Researcher: The target is an ArsR family transcriptional regulator from Cellulomonas, possibly just one domain: MSEPFAELARLDKLVHEPARLAVVSALAECEAADFVYLHRATGLSKGNLSSHLLTLEAAGLVTITKGYADRRPRTWVELSELGSYVVDDYWATMARLGSRWGARRRSPQNG

The starting design is an antibody Fv with heavy (HC) and light (LC) chains, each numbered sequentially: VH: EVQLVESGGGLVQPGGSLRLSCAASGFTVSKYLISWVRQAPGKGLEWVASIRPKIGSIDYADSVKGRFTISADTSKNTAYLQMNSLRAEDTAVYYCARFKVSMSGFILWGQGTLVTVSS VL: DIQMTQSPSSLSASVGDRVTITCRASQDIDKRLAWYQQKPGKAPKLLIYSASSLESGVPSRFSGSGSGTDFTLTISSLQPEDFATYYCQQWSPDSVTFGQGTKVEIK

Structure prediction before any mutation:
């Protein structure tokens, strides 16, 4: 059993950031998404979304594919294998921490 | 195992309708891009339609717009192709396939189901 | 739509031969191209993705090259199991187009 607060201190700062967490979590639900969908789903401004996508790509967490639809450029984003692992590990950690927090604040027999 | 299995093919007269099913196992269909690709006897491959159930986007080839409808039922983990106003040129083996955007290609194919449109 | 033109439509070759199949896109598709092998009565099988990347389990005698509009599939030493029809395929985010196919036959 690890120390419960040490895991918080070691959270991956790259994905433990509200905007980037929203982006990678949306991608975990649909494998890949275009920029328009991510803009709509996360509520980020286009500038902020673009900046965070570049940060995630530089860290190897997403793959960006550019193409055309109706003669307009379109950008698609997909979690990499590493990105998928990091997102899953993040939420597994948060589930454990959330459960321990709940147990400390509640009667033990809330089962 | 990860697989796709098509069903619902058969013989139908011109102007008729038929619904194809694509049952997925080993993965959740709603998460992924699912397509139908057909192949007329002795001919090449032709993409027909794609659906991304989670995002809600759908695309059709011009040759089938207005006649075919792609859909998905998450509770049955199955995609469908409703084919109406069928024509002789719709005669083909219909494959269900899963597309991966980062690879720009179809990484998983079903076995195909034959649709014959004939008087 | 983006048209994909394959050459040749068919070819005959001997076991051990180097085989080259070309595919031309009507517009720049960067590296958004895949190659498939199809044997009679079977579904297509992905060989090459993203123009030049070899799919897992595909023998190393297969290779892909090109970007933009001109693409090549090469079989460095043809084997008896390589008799099949080969297709290229482009992806545009709202549509997919296949080449018309290249049938490879043994002499």
């Amino acid at each position: 059993m690890s120390e419960p607060f040490a895991e918080l201190a070691r959270l991956d700062k790259l994905v433990h950031e509200p905007a980037r967490l929203a982006v990678v979590s949306a991608l975990a639900e649909c494998e890949a998404a275009d920029f328009v969908y991510l803009h709509r789903a996360t509520g980020l401004s286009k500038g902020n979304l673009s900046s965070h996508l570049l940060t995630l790509e530089a860290a190897g967490l997403v793959t960006i594919t550019k193409g055309y639809a109706d003669r307009r450029p379109r950008t698609w984003v997909e979690l990499s294998e590493l990105g998928s692992y990091v997102v899953d590990d993040y939420w597994a950690t948060m589930a454990r921490l959330g459960s321990r927090w709940g147990a400390r604040r509640r009667s033990p027999q809330n089962g | 195992e990860v697989q796709l299995v098509e069903s619902g093919g058969g013989l139908v007269q011109p102007g008729g309708s038929l619904r194809l099913s694509c049952a997925a196992s080993g993965f959740t269909v709603s998460k992924y891009l699912i397509s139908w690709v057909r192949q007329a006897p002795g001919k090449g491959l032709e993409w027909v339609a794609s659906i991304r159930p989670k995002i809600g986007s759908i695309d059709y080839a011009d040759s089938v717009k207005g006649r075919f409808t792609i859909s998905a039922d998450t509770s049955k983990n199955t995609a469908y192709l409703q084919m109406n106003s069928l024509r002789a040129e719709d005669t083909a083996v219909y494959y269900c396939a899963r597309f991966k955007v980062s690879m720009s290609g179809f990484i998983l194919w079903g076995q195909g189901t034959l649709v014959t449109v004939s008087s | 739509d983006i048209q994909m033109t394959q050459s040749p439509s068919s070819l005959s070759a001997s076991v051990g031969d180097r085989v080259t199949i070309t595919c031309r896109a009507s517009q720049d598709i960067d590296k958004r191209l895949a190659w498939y092998q199809q044997k009679p009565g079977k579904a297509p099988k992905l060989l090459i993705y993203s123009a030049s990347s070899l799919e897992s389990g595909v023998p190393s005698r297969f290779s892909g090259s090109g970007s933009g509009t001109d693409f090549t599939l090469t079989i460095s030493s043809l084997q008896p199991e390589d008799f099949a029809t080969y297709y290229c395929q482009q992806w545009s985010p709202d549509s997919v187009t296949f080449g018309q196919g290249t049938k490879v036959e043994i002499k």

How does it sit?

Modeller: HC covers target A28 to Y37 and reaches E78, while LC follows target T65 to D70. Both meet target W76. All structures and binding effects here come from computation, not measurement.

Researcher: What about HC Y32N + HC R52Y + LC R32Q? The old residues touch target E31, W76 and T65/K66, respectively.

Modeller: That design scores below the parent sequence. HC Y52 hydrogen-bonds to the target's E31/A32 backbone, and LC Q32 trades target T65 for Y68. HC N32 only grazes E31 and HC K31 loses its bond to target A28, which may outweigh the additions.

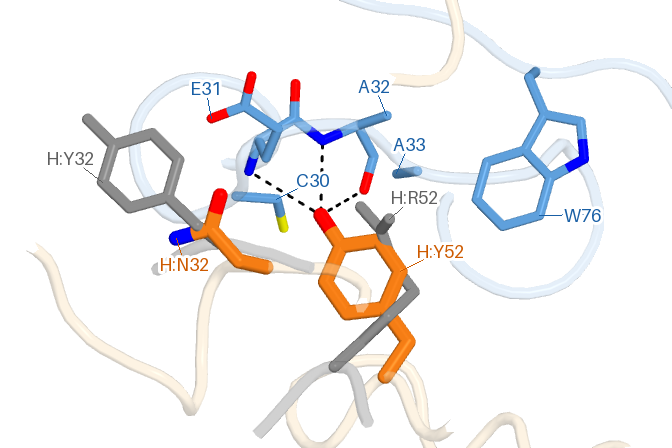
HC R52Y + HC Y32N near target E31, A32 and W76, with old side chains gray, new ones orange and target residues blue. Here and below, any dashes link polar atoms that lie close in one sampled model; the text follows the consensus of the predictions, so the two can differ.

Researcher: And HC K31R + LC P93G? The lysine bonds to target A28's backbone and touches E29 and C30; the proline rests against target G67, Y68, R74 and W76.

Modeller: A predicted gain, and this becomes the parent sequence. HC R31 keeps the A28 bond and pairs backbones with target E31. LC G93 hydrogen-bonds through its backbone to target R74 and W76. Glycine's flexibility and the amide hydrogen that proline lacks may help, though either change could be responsible.

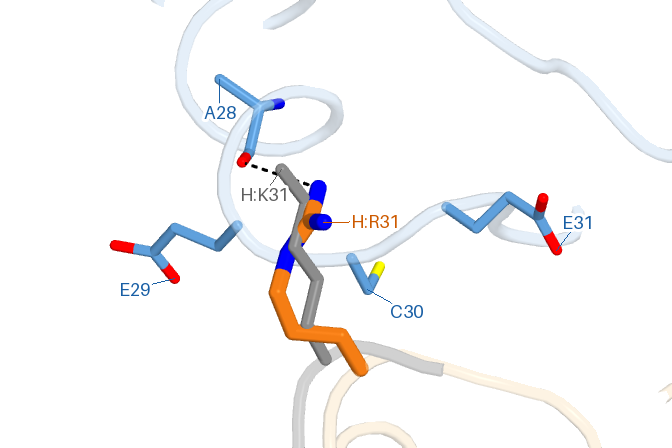
HC K31R beside target A28 to E31.

Researcher: HC R52E + HC K54N + LC D94E? HC R52 bonds to target A32's backbone, HC K54 forms a salt bridge with target E29, and LC D94 sits by target A69 and the like-charged D70.

Modeller: This is expected to enhance affinity greatly, and all three carry forward. LC E94 forms salt bridges with target R72 and R74, plausibly through its longer reach. HC N54 bonds to target E29's backbone, while HC E52 makes little contact. HC L33 now meets target W76, perhaps because the bulky arginine is gone.

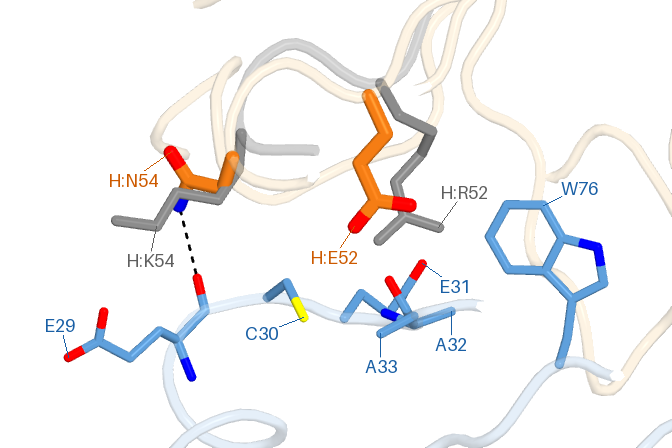
HC R52E + HC K54N near target E29 to A33 and W76.

Researcher: HC I55V + HC V101G + LC G93N? The isoleucine touches target C30, A33, Y37 and W76, with a backbone bond to R40. The valine covers target A32 and W76 and bonds to E78; the glycine bonds to W76.

Modeller: A large predicted loss. No reliable pose emerges, so the new contacts are unknown. Trimming two hydrophobic side chains may leave W76's surroundings poorly filled.

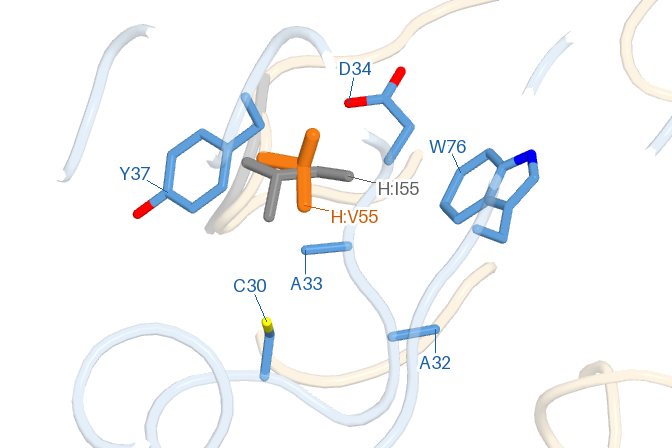
HC I55V, laid onto the parent sequence's pose, near target C30, A33, Y37 and W76.

Researcher: HC E52I + LC E94D? The first glutamate skims target C30 to A32 and W76; the second pairs with target R72 and R74.

Modeller: It scores about level, so the parent sequence stays. HC I52 contacts W76, while HC L33 and I55 leave it. The shorter LC D94 loses both salt bridges. Either the effects cancel or those bridges matter less than they appear to.

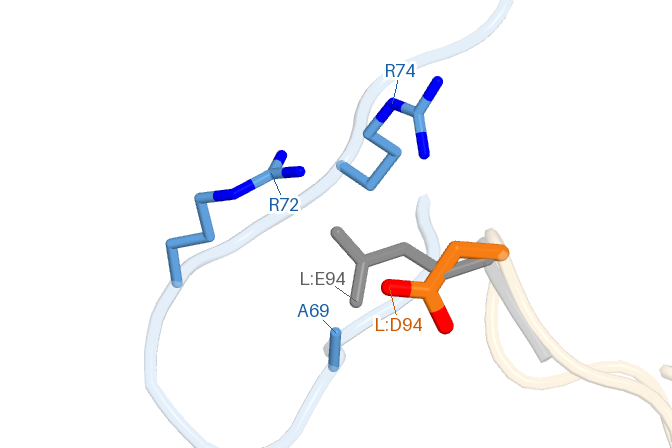
LC E94D near target A69, R72 and R74.

Researcher: HC I55T + LC S92L? The isoleucine fills the patch by target Y37; the serine pairs backbones with target Y68 and touches A69.

Modeller: The pair is predicted to diminish binding sharply. HC T55 loses target W76 and R40, LC L92 loses A69, and LC E94 releases target R74. A smaller, polar threonine may suit that largely hydrophobic patch poorly.

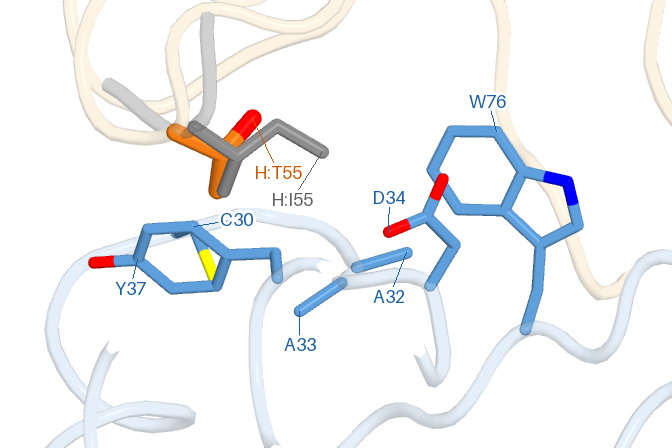
HC I55T near target C30, A33, Y37 and W76.

Researcher: HC L33F + LC G93D? Both old residues contact target W76, the glycine through its backbone.

Modeller: Far inferior by the score. HC F33 keeps W76, while LC D93 contacts target G67 and R74 instead. Its neighbors LC S92 and E94 lose their bonds to target Y68 and R74, suggesting that a side chain here disturbs the loop.

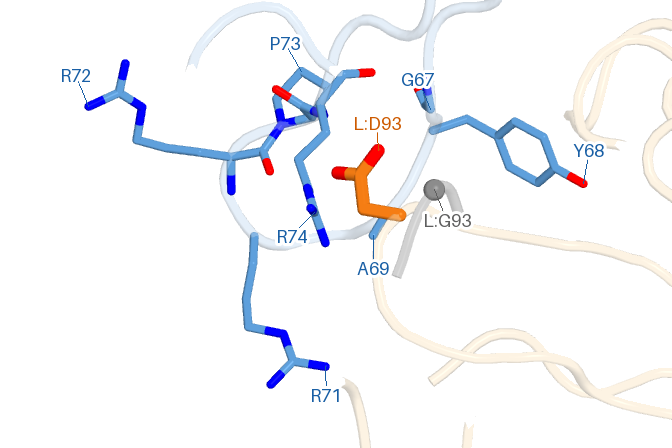
LC G93D beside target G67 to A69 and R71 to R74.

Researcher: HC I55R + LC R32Y? Besides the isoleucine's patch, this involves an arginine touching target T65 and G67 and bonding to K66's backbone.

Modeller: It is expected to reduce affinity substantially. LC Y32 keeps the K66 bond, and HC R55 still covers the patch, adding a bond to target A32. However, HC D59 loses its salt bridge to target R74, and HC V101 its bond to E78. A charge may be costly in that patch.

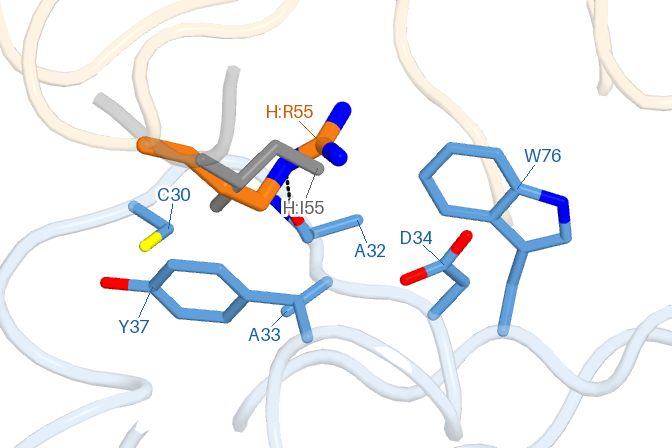
HC I55R near target C30, A32, A33, Y37 and W76.

Researcher: HC R31M + HC E52Y? The arginine engages target A28, C30 and E31; the glutamate has only glancing contacts.

Modeller: A predicted loss. HC M31 keeps the E31 backbone pairing but cannot replace arginine's side-chain hydrogen bonding, and the A28 bond goes. HC Y52 bonds to target E31 and A32, yet may crowd HC L33, which leaves target W76.

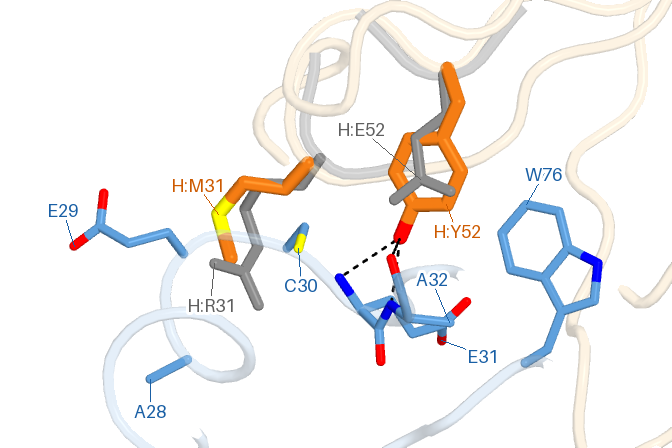
HC R31M + HC E52Y near target A28 to A32 and W76.

Researcher: HC E52Q + LC S52T? The glutamate lies loosely near target A32, and the serine has no consistent target contact.

Modeller: Predicted binding is essentially unchanged, and neither is kept. HC Q52 bonds to A32's backbone; LC T52 remains uninvolved. The negative charge at HC 52 seems dispensable.

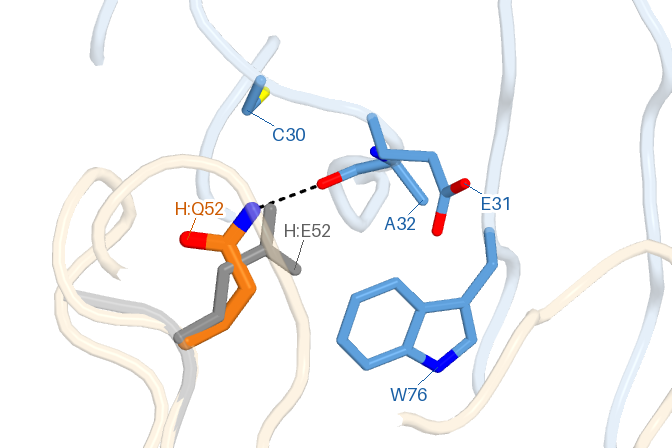
HC E52Q near target C30 to A32 and W76.

Researcher: HC R31Q + HC S102N? The arginine holds target A28, C30 and E31, and the serine hydrogen-bonds to target E78.

Modeller: This is inferior by the score. HC N102 keeps the E78 bonds, although neighboring V101 loses its own. HC Q31 retains only the E31 backbone pairing, again suggesting that the bond to A28 is useful.

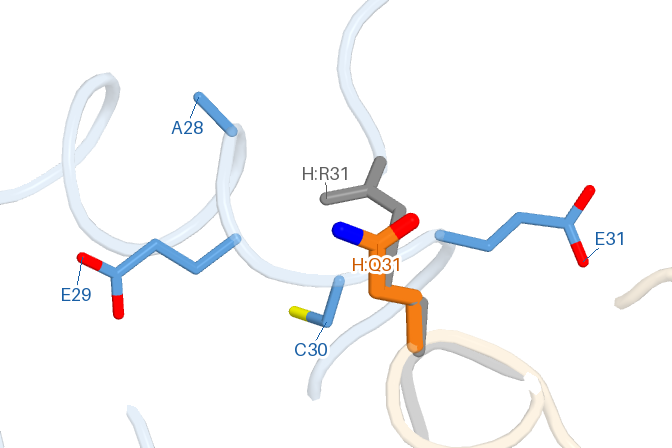
HC R31Q beside target A28 to E31.

Researcher: HC L33R + HC S57M + LC S92D? The old residues meet target W76, R74 and Y68/A69, respectively.

Modeller: They are predicted to diminish binding. HC R33 adds target E31, HC M57 trades the R74 hydrogen bond for contact with target D34 and W76, and LC D92 adds a backbone bond to A69. These contacts don't clearly explain the loss.

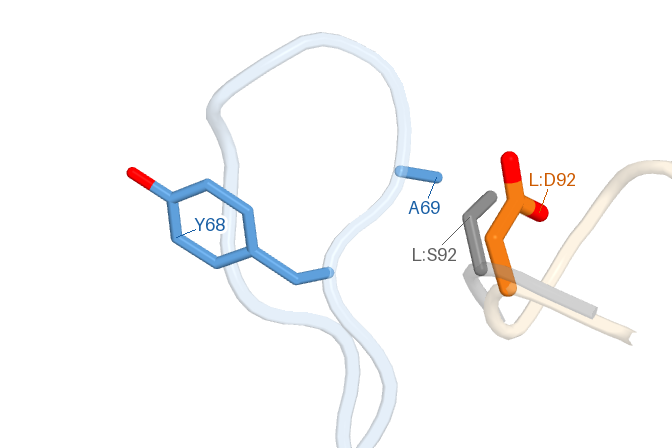
LC S92D beside target Y68 and A69.

Researcher: HC L33D + HC I55F? Both old side chains lean against target W76, the isoleucine also against C30, A33 and Y37.

Modeller: The design scores far below the parent sequence. HC D33 makes no lasting contact, while HC F55 gains target A32 but loses W76 and R40. LC G93 also releases W76. Stripping partners from that aromatic ring is a likely cause.

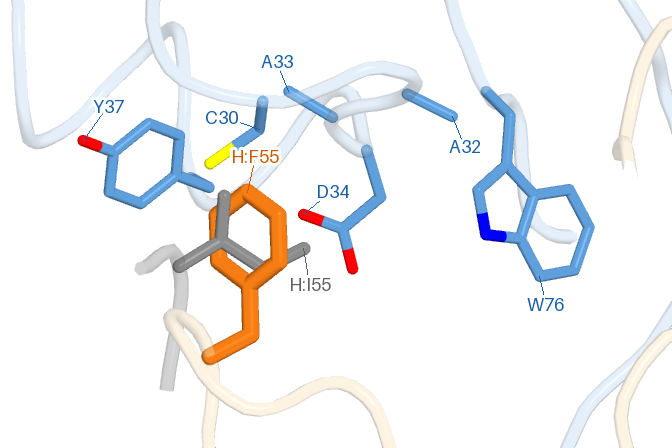
HC I55F near target C30, A32, A33, Y37 and W76.

Researcher: HC I55V + HC S57F + HC R98S? The isoleucine sits in its patch, the serine bonds to target R74, and the arginine has no regular target partner.

Modeller: A steep predicted loss, with no trustworthy pose to read contacts from. Both designs containing HC V55 end this way, which casts suspicion on it without isolating it.

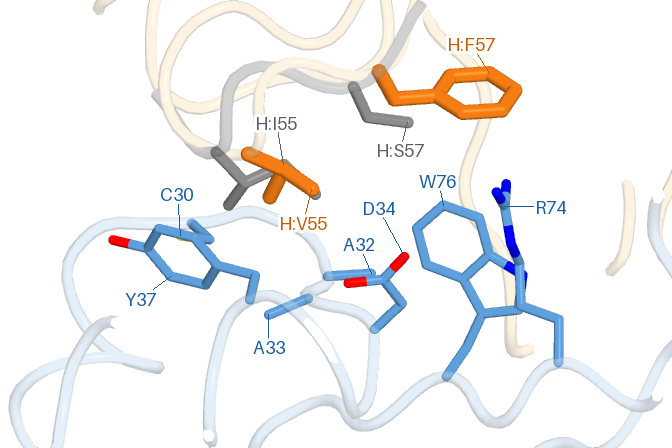
HC I55V + HC S57F near target C30, Y37, R74 and W76.

Researcher: HC S102T + LC W91F + LC E94N? The old residues engage target E78, W76 and R72/R74, respectively.

Modeller: Neither a gain nor a loss is predicted, so the parent sequence stands. HC T102 touches target T63 and E78 without the hydrogen bonds, LC F91 keeps W76, and LC N94 hydrogen-bonds to R74 and R72's backbone. Similar shapes and substitute bonds may suffice.

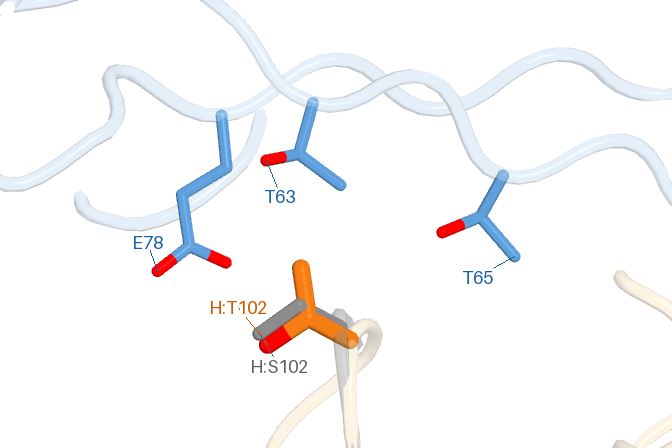
HC S102T near target T63, T65 and E78.

Researcher: Which design is best overall?

Modeller: HC K31R + HC R52E + HC K54N + LC P93G + LC D94E, which scores far above the start and has a confidently predicted interface: VH: EVQLVESGGGLVQPGGSLRLSCAASGFTVSRYLISWVRQAPGKGLEWVASIEPNIGSIDYADSVKGRFTISADTSKNTAYLQMNSLRAEDTAVYYCARFKVSMSGFILWGQGTLVTVSS VL: DIQMTQSPSSLSASVGDRVTITCRASQDIDKRLAWYQQKPGKAPKLLIYSASSLESGVPSRFSGSGSGTDFTLTISSLQPEDFATYYCQQWSGESVTFGQGTKVEIK

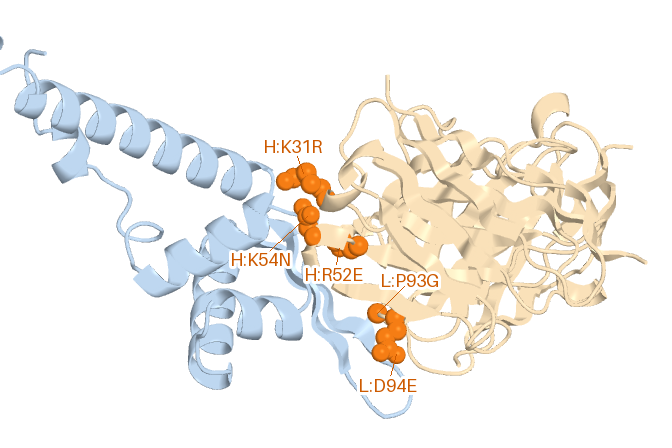
The final complex, with the target pale blue, the binder pale orange and changed side chains as orange spheres.

Researcher: What does this target want from a binder?

Modeller: The predictions favor hydrophobic side chains around target W76: HC L33, I55 and V101, plus an aromatic at LC 91. Polar contacts surround them, with HC R31 at target A28, HC N54 at E29, HC K100 bridging E31 and E78, LC R32 at K66, and HC S57, HC D59 and LC E94 at R74. LC 93 appears to need glycine, while HC 52 and LC 94 tolerate some variety.

Since changes came in groups, individual blame is uncertain. Still, the predictions argue against replacing HC I55, L33 or R31, putting tyrosine at HC 52, or giving LC 93 a side chain.